The target is Csm2, a CRISPR system Cms protein from an unclassified Candidatus Margulisiibacteriota bacterium, possibly a single domain of it: MENIKEEIIVVEIVFWKDKGKQQITIDLFSVKAEEIIKSISFKDNRGNEKRELDKNQIRRFYNDVVVISSKINNAKDKELEFEKQLPYLNMINAKVAYSKARKLITGDNFSDYIKKSIQQVNDLDDFKVFCSLFESVIAYFGK

The starting binder is a nanobody (VHH): QVQLVESGGGLVQPGRSLRLSCAASGYTVADHGVAWYRQAPGKQRELVASIFPLDLTVYADSVKGRFTISRDNGKNTVYLQMNSLKPEDTAVYYCNVIAINYWGQGTQVTVSS

This is the structural model for those sequences.
Amino acid sequence: MENIKEEIIVVEIVFWKDKGKQQITIDLFSVKAEEIIKSISFKDNRGNEKRELDKNQIRRFYNDVVVISSKINNAKDKELEFEKQLPYLNMINAKVAYSKARKLITGDNFSDYIKKSIQQVNDLDDFKVFCSLFESVIAYFGK
Amino acid sequence: QVQLVESGGGLVQPGRSLRLSCAASGYTVADHGVAWYRQAPGKQRELVASIFPLDLTVYADSVKGRFTISRDNGKNTVYLQMNSLKPEDTAVYYCNVIAINYWGQGTQVTVSS
């Protein structure tokens, strides 16, 4: 039995060691990204390793983020474009919730990672860290 | 089909500089993270530098202040400028497209007197 209802959030995500000095949390894109992948991994009754979602699903969510970052990257005023894009970033939470309701995602740890990460995105600098963390998570997903 | 071609390696004396290039085809590097790793003989491959979307950069402590990662989106190429090279920098350098975990074949850098 998968531990969908009984699994707690075990991974704390903090983007900045010191945001005023532009210091990102040490090992955010390495150790923390790996912890996130471990938190969405479990063993089924036969001892086979499973994850809350498959590679195609996580890549689709990642691609939604890439569309947003590409629009910002191509904008003349990147901070204004970030503000325009913020509602679409927040829509990713709704898309994850929809996938959970359809039982395409098993468990709560991926959705909690996404929700907590997006909640920390208040400006463009936060968004850059969010994107980098998600790419790092994708990389560990393939391992 | 994705291809990554590293170039710019060679044999240099300590204190000198090299610029590595990672030219990509079949994949657009402008919107995605690219990293440089290195591997010395008998050692594990280690992260050197990453450039992420919107040009967020990250460096290993051992290369901070000496190495600079950058990209030219018009040429679909990522660079590693390596200044003040030390014998410890001797390794095969690989570029890696982070999200798809795709690796180039590497380019040798040898720093020796």

Residues are numbered sequentially along each chain, without an antibody numbering scheme. All structures and binding outcomes here are computed from models of the complex, and none is measured.

The site is mostly helical, spanning target residues from R59 to N74 and from L124 to A139, with I24 and F29 contributed by loops. In the binder's CDR1, D31 hydrogen-bonds to target S70, H32 hydrogen-bonds to Y62 and packs against Y62 and V66, and the G33 backbone bonds to E135.

CDR2 supplies much of the packing. Binder F52 lies against target F29, S132 and E135, and P53 against C131 and E135. Binder L54 meets I72, N73, F127 and K128, L56 meets I24, F29, K128 and V129, and V58 rests on F29. In CDR3, A99 touches target Y62 and makes a backbone hydrogen bond to R59.

Each mutant is compared with the parent, meaning the best design so far. All mutations are in the binder.

## Positions 29, 30 and 57

Does V29→I/A30→K/T57→I show enhanced affinity over the parent? Yes, predicted affinity is enhanced, and this mutant becomes the parent.

Binder A30 only grazes target N73, whereas the longer lysine reaches N74 and hydrogen-bonds to it. Binder D31 also gains a bond to target N73. Positions 29 and 57 make no steady contact before or after. The new CDR1 bonds are a plausible source of the gain, but three simultaneous mutations leave the credit unassigned.

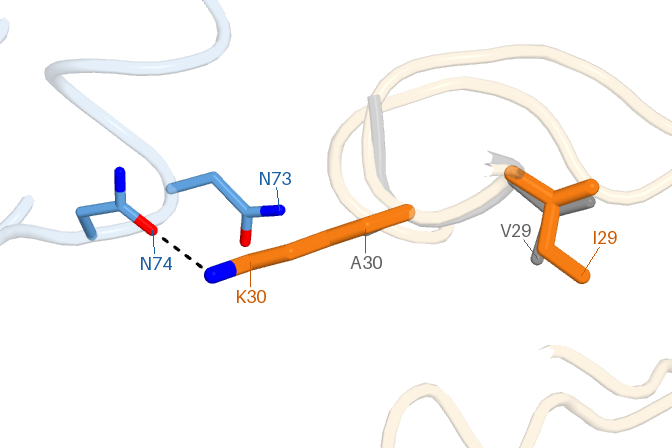
A30→K and V29→I near target N73 and N74, with old side chains in gray, new ones in orange and target residues in blue. Each close-up shows one of several predicted models, with close polar atoms joined by dashes; the discussion ignores those that don't recur across predictions.

## Positions 30, 31 and 52

Is K30→S/D31→N/F52→L a gain, a loss or a wash? A large predicted loss, so the parent stays.

The mutant cannot be placed confidently on the target. In the parent, K30 bonds to target N74, D31 bonds to S70 and N73, and F52 packs against F29 and S132. Two CDRs change at once, so this result alone cannot identify the harmful mutation.

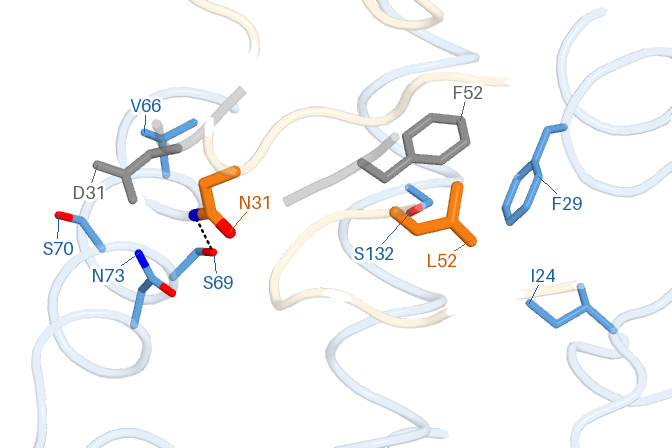
D31→N and F52→L, with target residues including F29, S70, N73 and S132.

## Leucine at 52

Is F52→L on its own a stronger binder? No, it is predicted to be far weaker and is dropped.

Exchanging the flat ring beside target F29 and S132 for a branched side chain leaves no reliable pose. Leucine is still hydrophobic, so hydrophobicity alone appears insufficient here. This mutation could account for the preceding loss by itself.

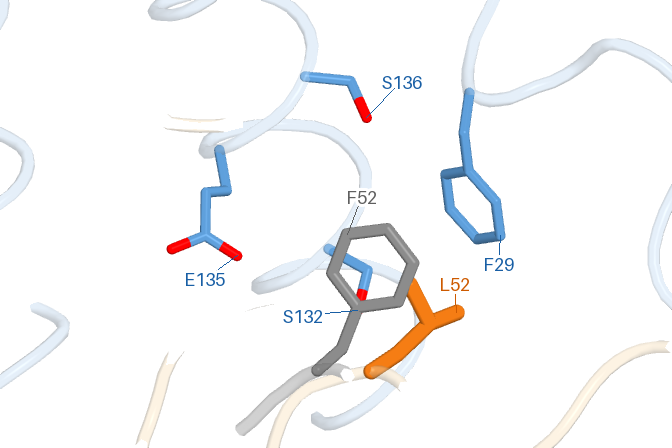
F52→L beside target F29, S132, E135 and S136.

## Asparagine at 31

Should D31→N keep, gain or lose binding? It is likely to lose binding, and the parent keeps its aspartate.

Like aspartate, asparagine bonds to target S70 and N73 and packs against S70, so the contacts do not explain the difference. The two are similar in shape, but asparagine is neutral. A charged carboxylate may accept stronger hydrogen bonds from the target's hydroxyl and amide.

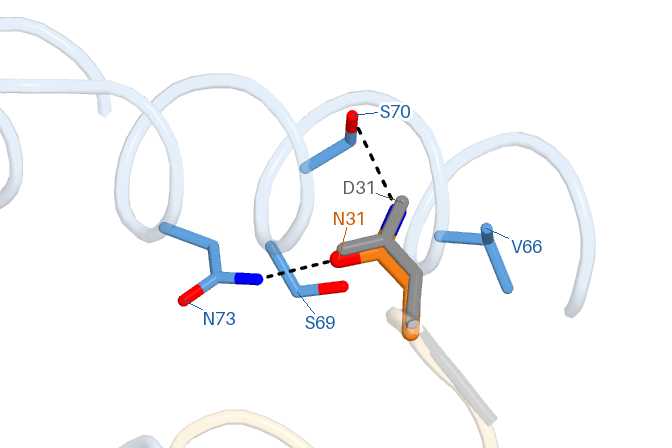
D31→N among target V66, S69, S70 and N73.

## Asparagine at 98

Does I98→N improve affinity over the parent? No, predicted affinity is comparable, and I98 is retained.

In CDR3, I98 packs against target E135. Asparagine keeps that contact and adds hydrogen bonds to E135 and S136. Binder H32 also gains a bond to E135, and P53 packs against C131. The extra bonds may merely repay the cost of stripping water from polar groups, so more contacts need not mean a better design.

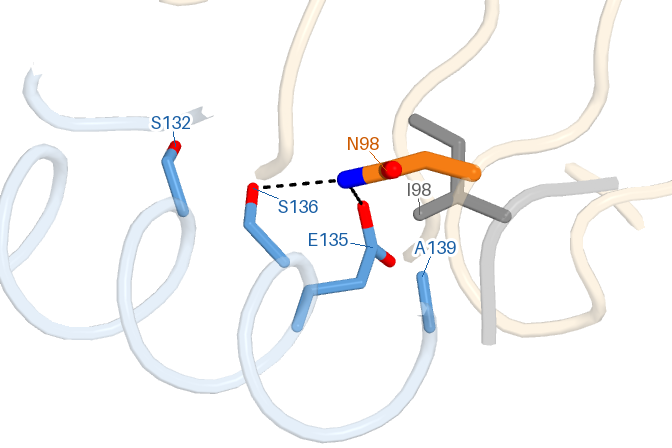
I98→N near target S132, E135, S136 and A139.

## Tyrosine at 31

What does D31→Y bring: gain, loss or neither? A large loss in predicted binding, and it is set aside.

Tyrosine still packs against target S70, but it gives up aspartate's bonds to S70 and N73 and bonds to N74 instead. Its hydroxyl is probably too far from the backbone to serve the original partners. Together with the asparagine result, this suggests a preference for a short, negatively charged side chain.

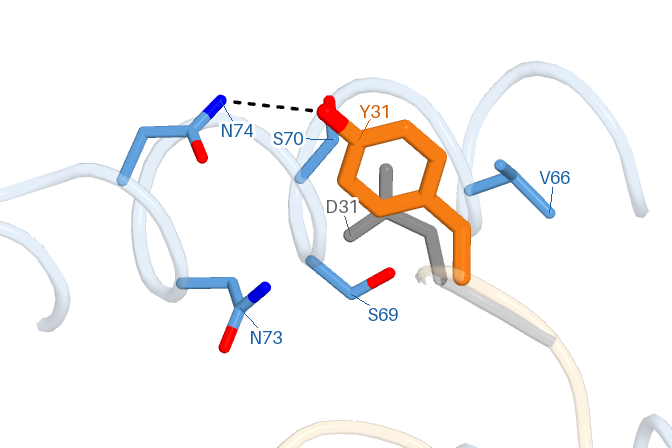
D31→Y with target V66, S69, S70, N73 and N74.

## Alanine at 52

Does F52→A bind more strongly? No, its modelled binding is far weaker, and the parent is unchanged.

Alanine trims away the ring that lies against target F29 and S132, leaving a methyl group. As with leucine, no convincing pose emerges. Without one, there are no new contacts to show what causes the loss.

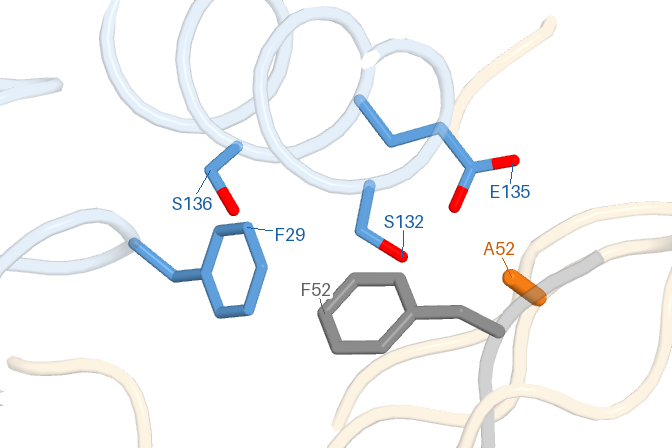
F52→A next to target F29, S132, E135 and S136.

## Positions 54, 100 and 101

Is L54→V/I100→Y/N101→T expected to keep, gain or lose binding? It is expected to lose a great deal and is not carried forward.

The mutant has no dependable placement. In the parent, L54 nestles among target I72, N73, F127 and K128, while I100 and N101 only brush R59 and K143, respectively. The shorter valine may fail to fill the leucine's space, but the CDR3 mutations could also be responsible.

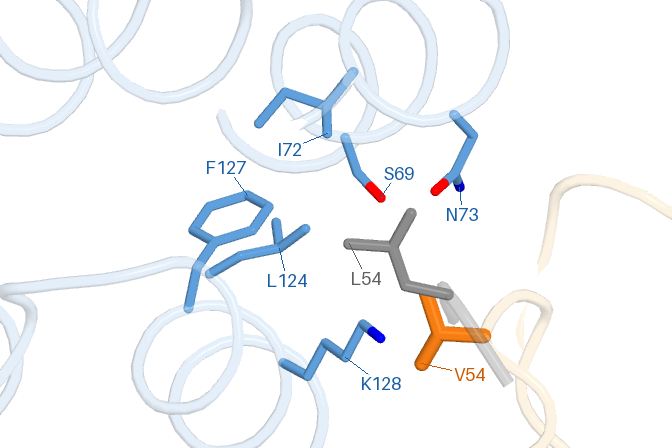
L54→V with target residues including I72, N73, F127 and K128.

## Glycine at 30

Does K30→G raise affinity above the parent's? No, computed affinity is diminished, so K30 stays.

The hydrogen bond to target N74 disappears, and glycine makes no lasting contact. This single mutation supports the idea that lysine's long reach is useful, although glycine may also loosen CDR1.

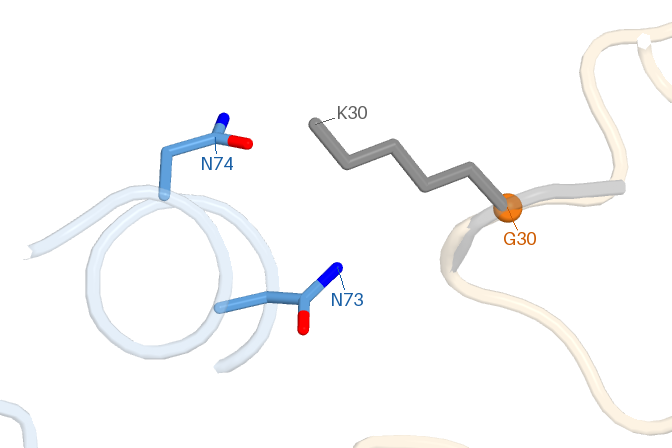
K30→G near target N73 and N74.

## Tryptophan at 54

Gain, loss or wash for L54→W? A large computed loss, and the parent keeps L54.

The model finds no trustworthy pose for this mutant. Leucine fits between target I72 and N73 on one side and F127 and K128 on the other. Tryptophan's rigid double ring is probably too bulky for that space.

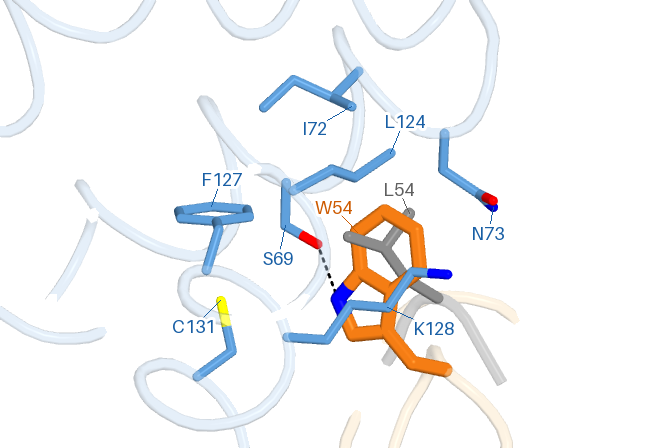
L54→W amid target residues including I72, N73, F127, K128 and C131.

## Glycine at 52

Is F52→G a stronger binder? Yes, it is predicted to be stronger and becomes the new parent.

Glycine gives up the packing against target F29 and only skims S132, while neighboring binder P53 gains contact with C131. The ring is therefore dispensable in the model. Smaller size alone cannot explain the gain, since both leucine and alanine fare far worse than phenylalanine. Glycine can adopt backbone angles that other residues disfavor, which may let CDR2 settle more closely and outweigh the lost packing.

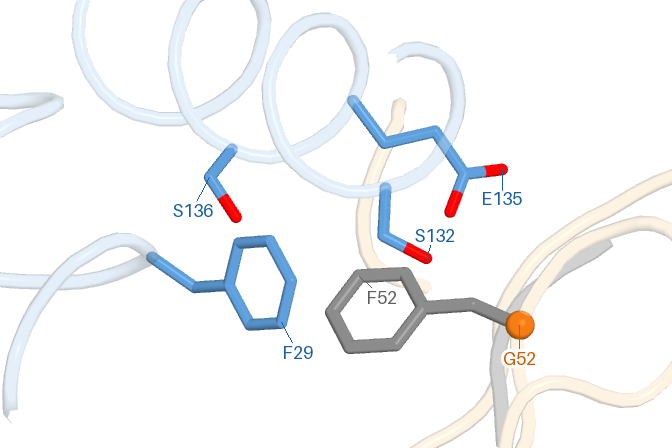
F52→G alongside target F29, S132, E135 and S136.

## Tryptophan at 101

Will N101→W keep, gain or lose binding? It is likely to lose heavily, and N101 is retained.

In the current parent, N101 sits at the edge of the interface, just touching target A139. With tryptophan, the pose becomes uncertain. So slight a contact does not explain the loss, though the large ring may crowd the target or disturb CDR3.

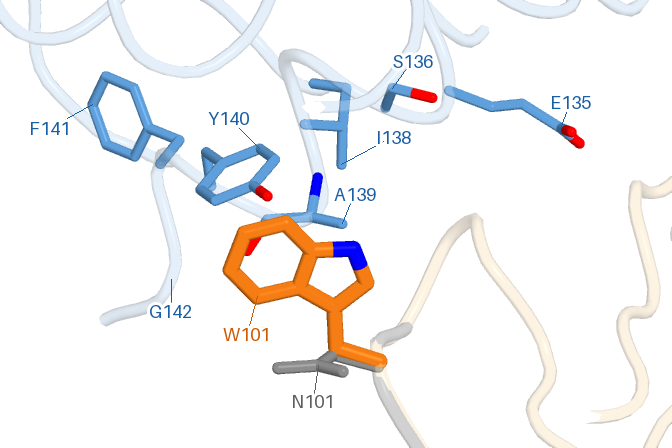
N101→W laid onto the parent's pose, near target residues including E135, I138, A139 and Y140.

## Positions 32, 33 and 54

Does H32→N/G33→H/L54→Q have enhanced affinity? No, predicted affinity is greatly diminished, and the parent stands.

No reliable complex is obtained, and all three positions have plausible reasons to be sensitive. Asparagine removes the H32 ring that lies against target Y62 and V66. Histidine adds bulk where the G33 backbone bonds to target E135. Glutamine brings a polar amide into the largely hydrophobic space beside target I72 and F127. Their effects cannot be separated.

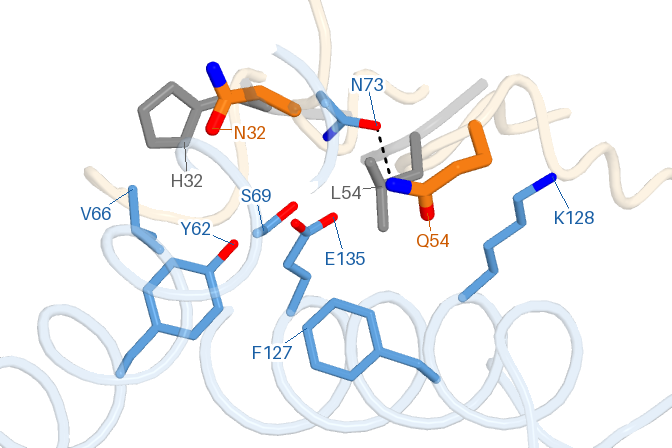
L54→Q and H32→N, with target residues including Y62, V66, F127 and K128.

## Positions 30, 57 and 99

Does K30→S/I57→T/A99→I come out as a gain, a loss or a wash? A large predicted loss, so none of the three is kept.

Binder I99 packs against target Y62, E135 and I138, but loses alanine's backbone bond to R59. Serine at 30 loses the bond to target N74, and position 57 remains without steady contact. Binder D31 loses both its bond and its packing with S70, while H32 trades its bond to Y62 for one to E135. The binder may have shifted at the expense of its CDR1 contacts, though no single mutation can be blamed.

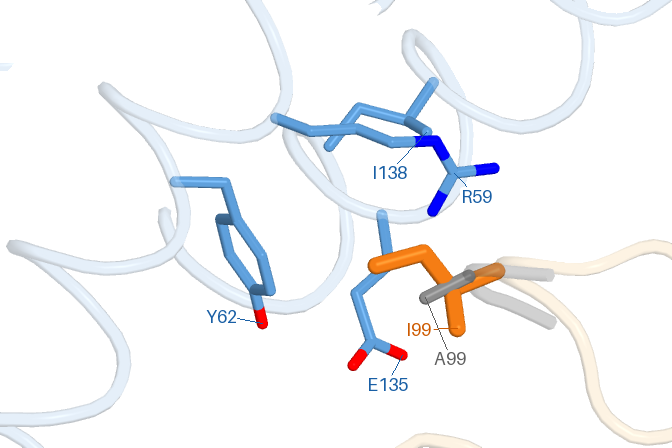
A99→I with target R59, Y62, E135 and I138.

## Glutamate at 98

Does I98→E make a stronger binder? No, it is predicted to be far weaker, and I98 stays.

Isoleucine packs against target E135, whereas the glutamate mutant has no well-defined pose. Neutral asparagine is tolerated here in the earlier parent, so polarity alone is an unlikely cause. Repulsion between two neighboring carboxylates fits better.

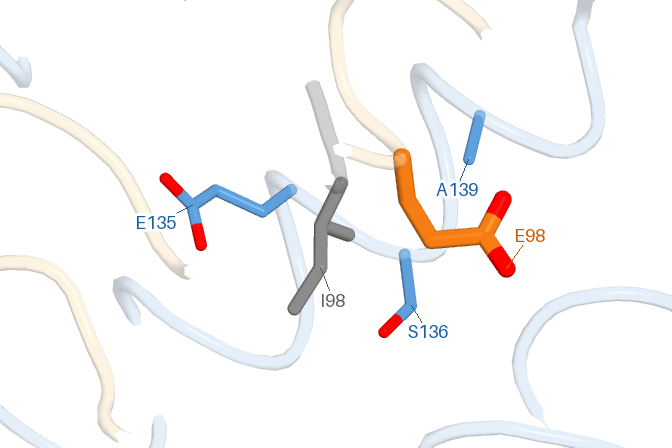
I98→E laid onto the parent's pose, beside target E135, S136 and A139.

## The resulting design

The best design carries V29→I/A30→K/F52→G/T57→I: QVQLVESGGGLVQPGRSLRLSCAASGYTIKDHGVAWYRQAPGKQRELVASIGPLDLIVYADSVKGRFTISRDNGKNTVYLQMNSLKPEDTAVYYCNVIAINYWGQGTQVTVSS

Its predicted binding is far better than that of the starting nanobody, and its interface is modelled with confidence.

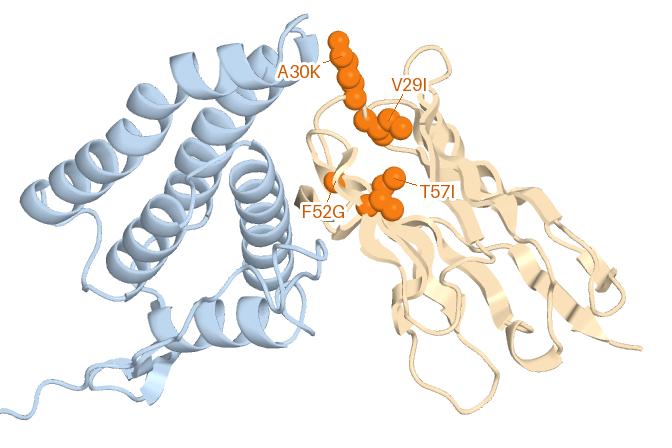
The whole final complex, with the target in pale blue, the binder in pale orange and side chains that differ from the start as orange spheres.

## What the target wants

Against target S70, N73 and N74, the predictions favor a polar CDR1, with a long lysine at 30 and a short, charged aspartate at 31. Binder H32 against target Y62 and V66, and the backbone bonds from G33 to E135 and A99 to R59, persist in the final model, although none of these three positions is mutated alone.

In CDR2, the predictions favor glycine at 52, with phenylalanine second, and a medium-sized hydrophobe, leucine, at 54 beside target I72 and F127. Binder P53, L56 and V58 supply further packing but are untested. Beside target E135, position 98 accepts an uncharged isoleucine or asparagine.

The predictions argue against glycine at 30, asparagine or tyrosine at 31, leucine or alanine at 52, tryptophan at 54 or 101, and a negative charge at 98.